# Reshaping a minibinder against aq_1857, one mutant at a time

The target was the bacterial protein aq_1857.

Target sequence: MQEQAQQFIFKVTDKAVEEIKKVAQENNIENPILRIRVVPGGCSGFQYAMGFDDTVEEGDHVFEYDGVKVVIDPFSMPYVNGAELDYVVDFMGGGFTIRNPNATGSCGCGSSFSCG

Starting minibinder: SSPLYERIRRRVIRRMIRRGYIGDDGEYTPLEEYYIDFIARKVLRKVKESGDYSDEKIEKLIEKRFRYMAFFFKIHAQ

Computed backbone of the complex, before any changes:
């Protein structure tokens, strides 16, 4: 029986990369690693936690866009497979959003990581 | 969990309460628990690596972690 390698995809827009670099610079972080994790909660049963990290752990999935590393732990990765991190600005202000094909309902409804 | 971890965790919680990120009622949402645990584990690792177990070192490491997280705490607090 031949086992096929699991392919994981996580996209980061140019706008999100630019904003991550801006926030990192404002906080004196030179080689930003953005960690994303799925956490129980919110209106669709889960929500996203984001934060800068200074290490990549064993088993992490790493996606690099223009010098920014986005790392996702092996538990979270299937939940966000095929998702896209964007930064959206409208007349109400700016925010990071994740467009996730695996999410149903309200987790795709706003420009923020929480459904509230 | 280790006595050192619990000492660090209590200091992380105290700092989060002082900053207004969480309430002081001893109950935490899963998201709050994740951030508390994440910061505490990172500080614990650095304390062990340095060999300096002083409260002063712990507080400095916690402050560094809060700088890494400050933007995201503000978003969640809104």
């Amino acid at each position: 029986m031949q086992e096929q390698a699991q392919q994981f995809i996580f996209k980061v827009t140019d706008k999100a990369v630019e904003e991550i670099k801006k926030v990192a610079q404002e906080n004196n972080i030179e080689n930003p690693i953005l960690r994303i994790r799925v956490v129980p909660g919110g209106c669709s049963g889960f929500q996203y936690a984001m934060g800068f990290d200074d290490t990549v752990e064993e088993g992490d999935h790493v996606f690099e866009y223009d010098g920014v590393k986005v790392v996702i732990d092996p538990f979270s990765m299937p939940y966000v497979n095929g998702a896209e991190l964007d930064y959206v600005v409208d007349f109400m202000g700016g925010g990071f959003t994740i467009r996730n094909p695996n999410a149903t309902g309200s987790c795709g409804c706003g420009s923020s990581f929480s459904c509230g | 969990s280790s006595p050192l971890y619990e000492r660090i965790r209590r200091r992380v919680i105290r700092r989060m309460i002082r900053r207004g990120y969480i309430g002081d009622d001893g109950e935490y949402t899963p998201l709050e628990e994740y951030y508390i645990d994440f910061i505490a584990r990172k500080v614990l690792r650095k304390v062990k690596e340095s060999g300096d177990y002083s409260d002063e070192k712990i507080e400095k490491l916690i402050e560094k972690r809060f700088r890494y997280m400050a933007f995201f705490f503000k978003i969640h607090a809104q």

Nothing here was measured at the bench: all structures and all changes in binding are computed predictions.

## 1. K42L

In the starting design, the first parent, K42 on binder helix 2 formed salt bridges with target D53 and E57 and a hydrogen bond to T55. Replacing it with leucine was predicted to strengthen binding, and the mutant became the parent.

L42 packed against target D54 and the binder shifted. Binder F38 gained target G51 and F52, while binder R45 switched its salt bridge from E57 to D53. Binder R65 lost its bridge to target D54. Exposed salt bridges compete with water, so trading some for closer packing may have paid off.

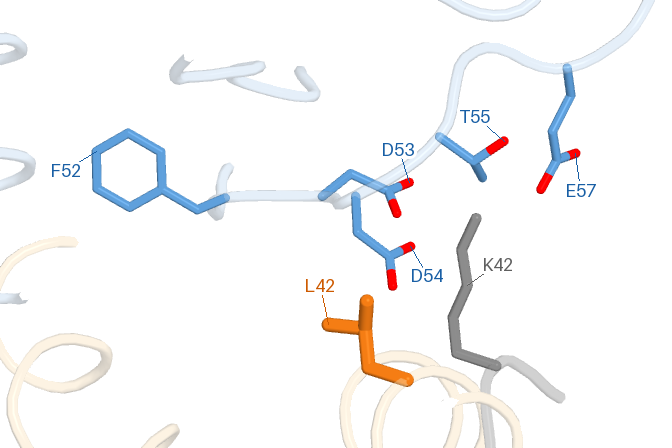
K42L near target D53, D54, T55 and E57, with the old side chain in gray, the new one in orange and target residues in blue. Only one of the repeated predictions is pictured each time, with dashes for its possible hydrogen bonds; the text follows the consensus of the predictions, so the two can differ.

## 2. F71Y and I75A

Both mutations fell on helix 3, where F71 lay against target V23, and I75 against target M50 and I98. Together they were predicted to weaken binding.

Y71 kept V23 and added target F96, but A75 had no lasting contact. Lost hydrophobic packing at 75 or a hydroxyl in nonpolar surroundings at 71 could have been responsible.

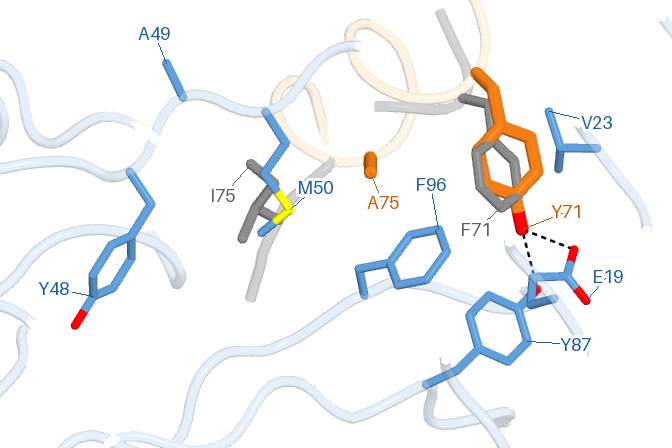
F71Y and I75A among target V23, M50 and F96.

## 3. P3L and I75A

P3, early in helix 1, had no regular contact with the target, whereas I75 rested on target M50 and I98. Predicted binding weakened sharply with leucine and alanine in their places.

Neither new residue engaged the target, though binder Y35 gained packing on target M50. This second setback involving I75A cast suspicion on the small side chain, but the contacts did not explain the size of the drop.

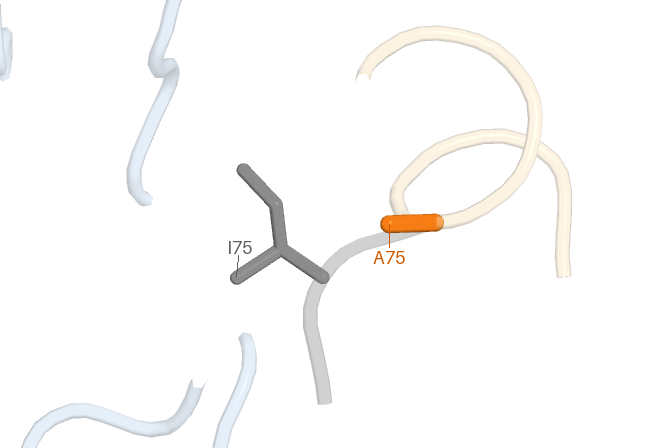
I75A, with the old binder laid onto the new pose and no target residue close enough to draw.

## 4. H76V and A77V

H76, at the end of helix 3, only grazed target F96, and A77 beyond it brushed target G110 and S111. Two valines here were predicted to weaken binding greatly.

V76 packed on target Y48, V77 made no stable contact, and distant binder P30 lost target P40. Valine branches close to the backbone and suits helices poorly, so the pair may have disturbed how the binder sat.

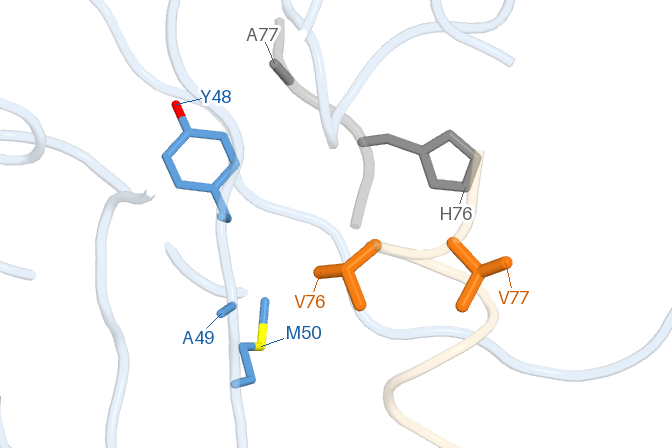
H76V and A77V near target Y48, A49 and M50, with the old binder laid onto the new pose.

## 5. L31F and Y34Q

On helix 2, L31 covered target V39, Q47 and A49, and Y34 covered target R37, V39 and A49. The model predicted much weaker binding for the double mutant.

The binder docked differently, with F31 on target V39, P40, F46, F75 and Y79, and Q34 on target F75. Enlarging one side chain while removing its neighbor's ring probably spoiled their shared fit. New contacts need not mean a better interface.

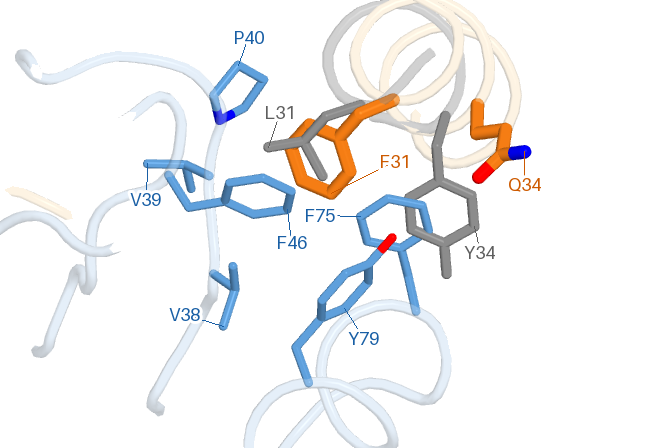
L31F and Y34Q near target V39, P40, F46, F75 and Y79, with the old binder laid onto the new pose.

## 6. P30I and K74I

P30, at the start of helix 2, sat against target P40, while K74 on helix 3 scarcely reached target F96. Isoleucine at both positions was predicted to weaken binding severely.

No reliable complex emerged. Proline often helps start a helix, so losing it may have mattered, but K74I could also have contributed.

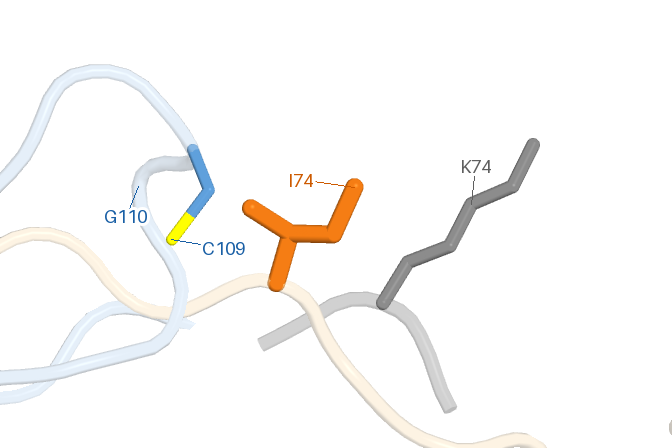
K74I near target C109 and G110.

## 7. L42D

The parent's L42 leaned on target D54. An aspartate in its place weakened predicted binding.

D42 put a negative charge beside D54, and the likely repulsion came with losses elsewhere: binder F38 left target G51 and F52, and binder P30 left target P40. Leucine had now outperformed a residue of each charge at this position.

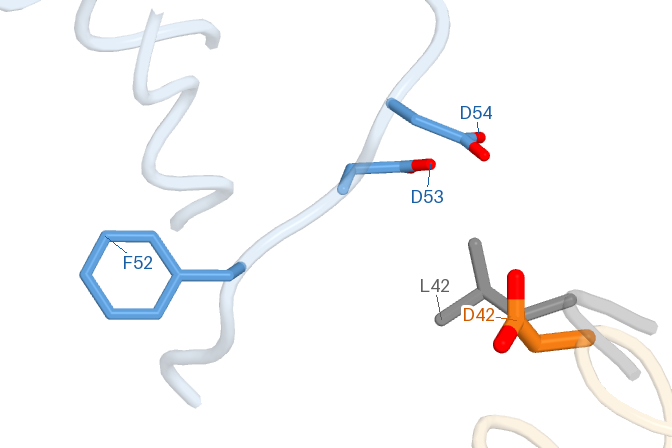
L42D beside target F52, D53 and D54.

## 8. L31I and Y68I

L31 touched target V39, Q47 and A49, and Y68 on helix 3 touched target N27, I29 and F52. The two isoleucines were predicted to strengthen binding, and both passed into the new parent.

I31 kept the same partners and I68 kept N27 and F52, while binder F38 lost target F52. Compact hydrophobic side chains may have fitted more comfortably, but the contacts did not account for the gain or show which mutation supplied it.

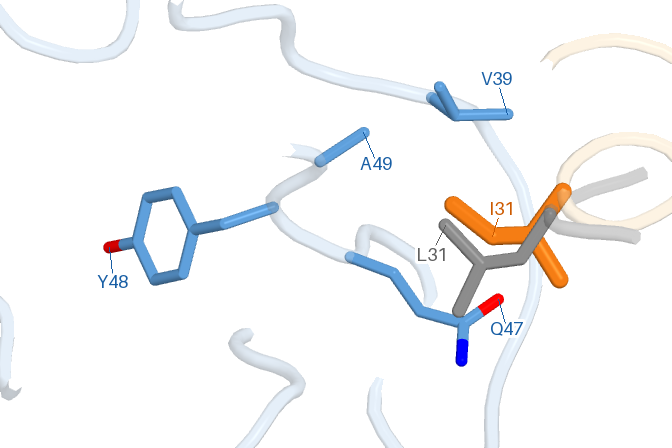
L31I against target V39, Q47 and A49.

## 9. Y35F and F71W

Y35 on helix 2 packed on target A49 and hydrogen-bonded to the backbone of target M50. F71 touched target V23. Changing them to phenylalanine and tryptophan brought a large predicted weakening of binding.

The model could not place the binder confidently. Phenylalanine lacks the hydroxyl that presumably made the hydrogen bond, and tryptophan may have been too bulky at 71.

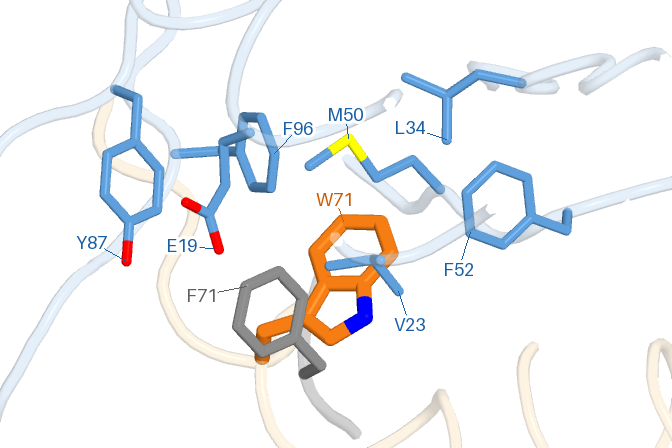
F71W among target V23, L34, M50, F52 and F96.

## 10. Y35V

Here Y35, with its packing on target A49 and its bond to the M50 backbone, was changed alone. Valine was predicted to weaken binding drastically.

Again there was no trustworthy binding mode, this time traceable to one position. Valine has neither tyrosine's reach nor its hydroxyl, suggesting that Y35 anchored helix 2 to the target strand.

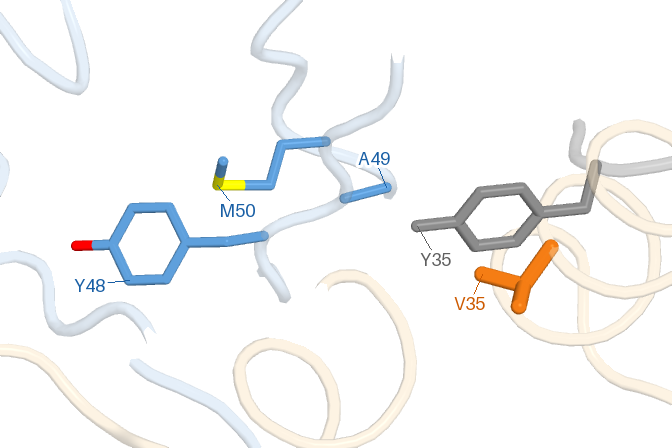
Y35V opposite target Y48, A49 and M50.

## 11. Y34W

Y34 lay across target R37, V39 and A49. With tryptophan there, predicted binding strengthened, and this mutant took over as parent.

W34 retained those partners and reached target R35, while binder F38 regained target F52. The broader ring probably covered more of the strand surface, where long arginine side chains make good packing partners for aromatics.

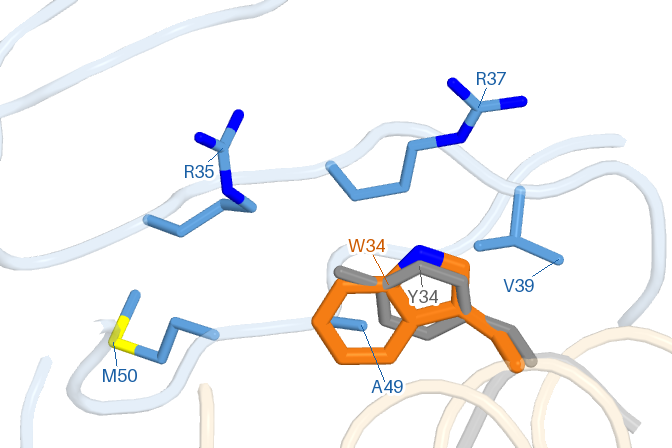
Y34W over target R35, R37, V39 and A49.

## 12. I75V

In this parent, I75 made only glancing contact with target F96. Shortening it to valine left predicted binding essentially unchanged, and the parent was retained.

V75 touched F96 just as lightly. The deleted methyl group apparently contributed little, although that did not show that the deeper cut to alanine was harmless.

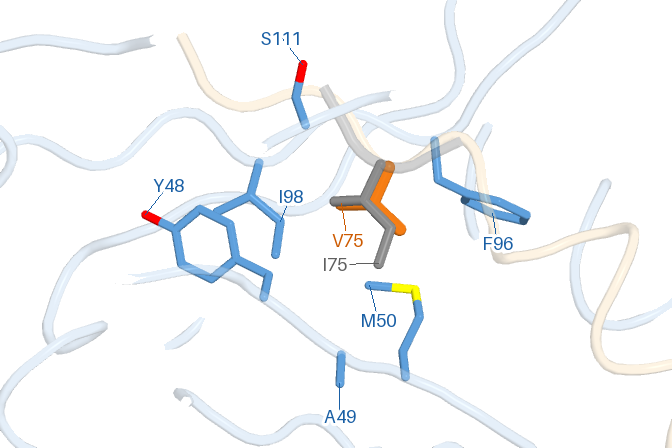
I75V near target M50, F96 and I98.

## 13. R45S and E49L

Farther along helix 2, R45 formed salt bridges with target D53 and D54, while E49 sat close to the like-charged D54. Serine and leucine in their places were predicted to weaken binding.

Neither held a target contact. Binder R41 also lost its bridge to target E57, and binder K46 its packing on D54. Any relief from removing the glutamate was probably outweighed by losing the arginine.

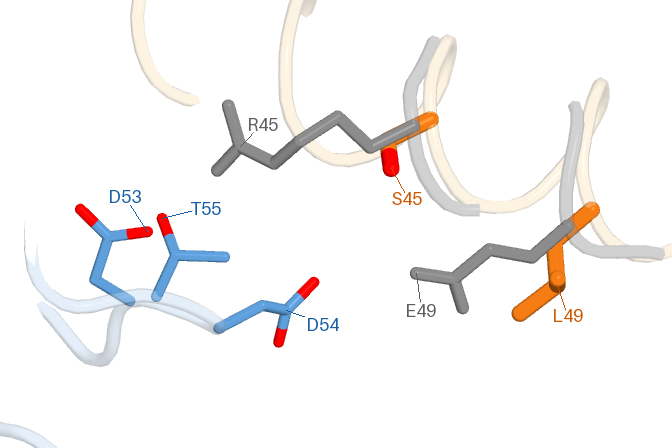
R45S and E49L near target D53, D54 and T55.

## 14. I68S and F71Y

I68 packed against target N27 and F52, and F71 against target V23. Weaker binding was predicted for the mutant, which made both positions more polar.

S68 kept N27 but lost F52, and Y71 stayed on V23. Serine was probably too small and polar to cover F52. However, F71Y had appeared in an earlier unfavorable pair and might have shared the blame.

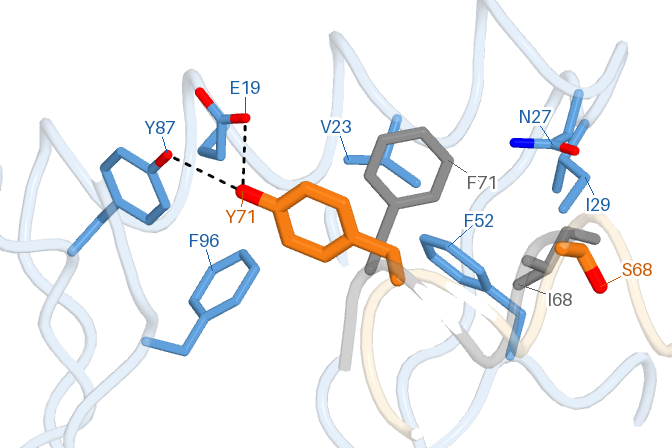
I68S and F71Y near target V23, N27, I29 and F52.

## 15. F38I

F38, midway along helix 2, spanned target G51, F52 and D53. This single mutation was predicted to weaken binding.

I38 reached only D53. Binder W34 also lost target V39, and binder K46 lost target D54. Glycine leaves the target backbone exposed, and a flat ring can probably lie on it better than a short, branched side chain.

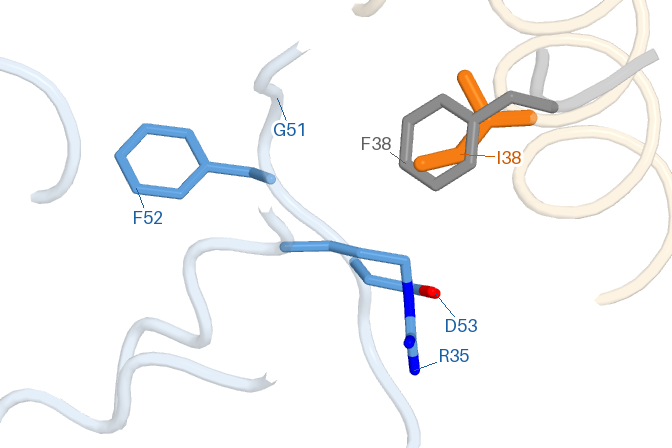
F38I beside target G51, F52 and D53.

## 16. R45H and K64Y

R45 paired with target D53 and D54. K64 on helix 3 packed on target N27 and hydrogen-bonded to its backbone. Predicted binding weakened when histidine and tyrosine replaced them.

Y64 preserved the hydrogen bond but not the packing, and H45 made no persistent contact. The bridges from binder R41 and K46 disappeared, although binder R65 gained one to target D54. Histidine, shorter and mostly neutral, was probably a poor substitute for arginine at this acidic loop.

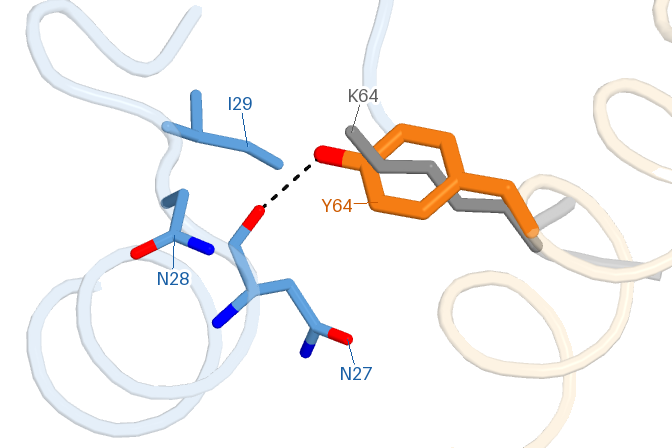
K64Y next to target N27, N28 and I29.

## 17. P30L and R45P

P30 touched target P40, and R45 bridged to target D53 and D54. The model predicted this pair of mutations to weaken binding heavily.

It found no dependable arrangement for the complex. Proline at 45 removed the charge and probably disrupted helix 2, while leucine at 30 may have unsettled the start of that helix.

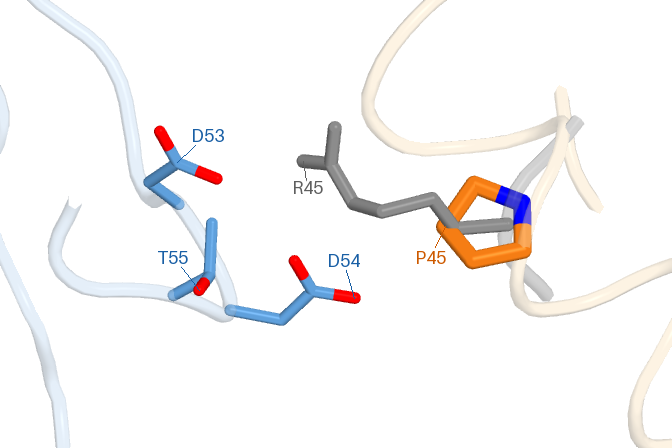
R45P near target D53, D54 and T55, with the mutant laid onto the parent's pose.

## 18. Y35I and F38Y

Y35 contacted target A49 and the M50 backbone, and F38 lay on target G51, F52 and D53. Binding was predicted to be far weaker with isoleucine at 35 and tyrosine at 38.

The binder's position became uncertain, as with every other replacement of Y35. Losing that tyrosine could have been enough, so little was learned about F38Y.

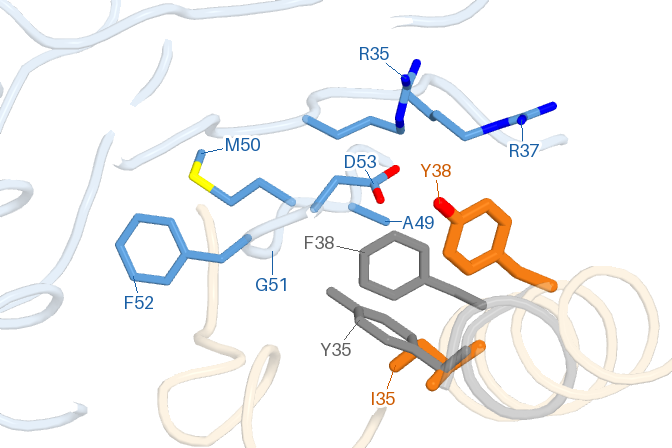
Y35I and F38Y along target A49, M50, G51, F52 and D53.

## 19. M69N and F73L

Neither M69 nor F73, both on helix 3, held a consistent target contact in this parent. The double mutation was predicted to strengthen binding and was kept.

N69 hydrogen-bonded to the backbone of target F52, while L73 made no lasting contact. The binder shifted, bringing its I68 onto target I29 and moving its F71 from target V23 to G95 and F96. An amide suits an exposed backbone edge, making the new bond a plausible cause, though F73L may have helped helix 3 settle.

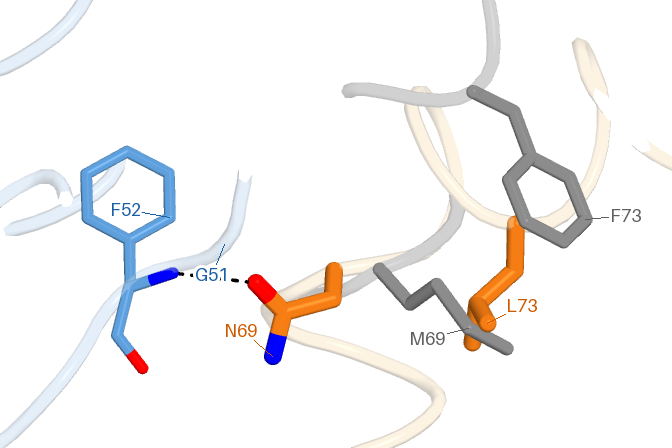
M69N and F73L near target G51 and F52.

## The resulting design

The best design carried L31I, Y34W, K42L, Y68I, M69N and F73L. Its interface was modelled with confidence, and it was predicted to bind much more strongly than the start.

Final sequence: SSPLYERIRRRVIRRMIRRGYIGDDGEYTPIEEWYIDFIARLVLRKVKESGDYSDEKIEKLIEKRFRINAFFLKIHAQ

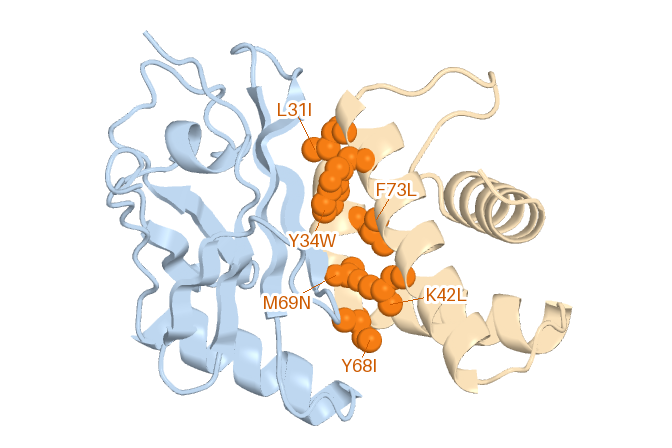
The final complex, with the target in pale blue, the binder in pale orange and side chains that differ from the start as orange spheres.

## What this target wants from a binder

The predictions favored aromatic side chains from helix 2 lying across the target's strands: tryptophan at 34 over R35, R37 and V39, tyrosine at 35 bonded to the M50 backbone, and phenylalanine at 38 over G51 and F52. Beside them, the better designs kept proline at 30 and an aliphatic residue at 31.

At the acidic loop around target D53, D54 and E57, the predictions favored leucine at binder position 42, flanked by positive R41, R45 and K46. On helix 3, they favored isoleucine at 68 and asparagine at 69 next to target F52, though each was tested only as part of a pair. Binder F71 and F72 covered hydrophobic target surface around F96, with F72 never varied.

The predictions argued most directly against replacing binder Y35, removing the ring at 38 or putting an acid at 42. Paired mutations also cautioned against losing P30 or R45, tyrosine or tryptophan at 71, alanine at 75, and valines at 76 and 77.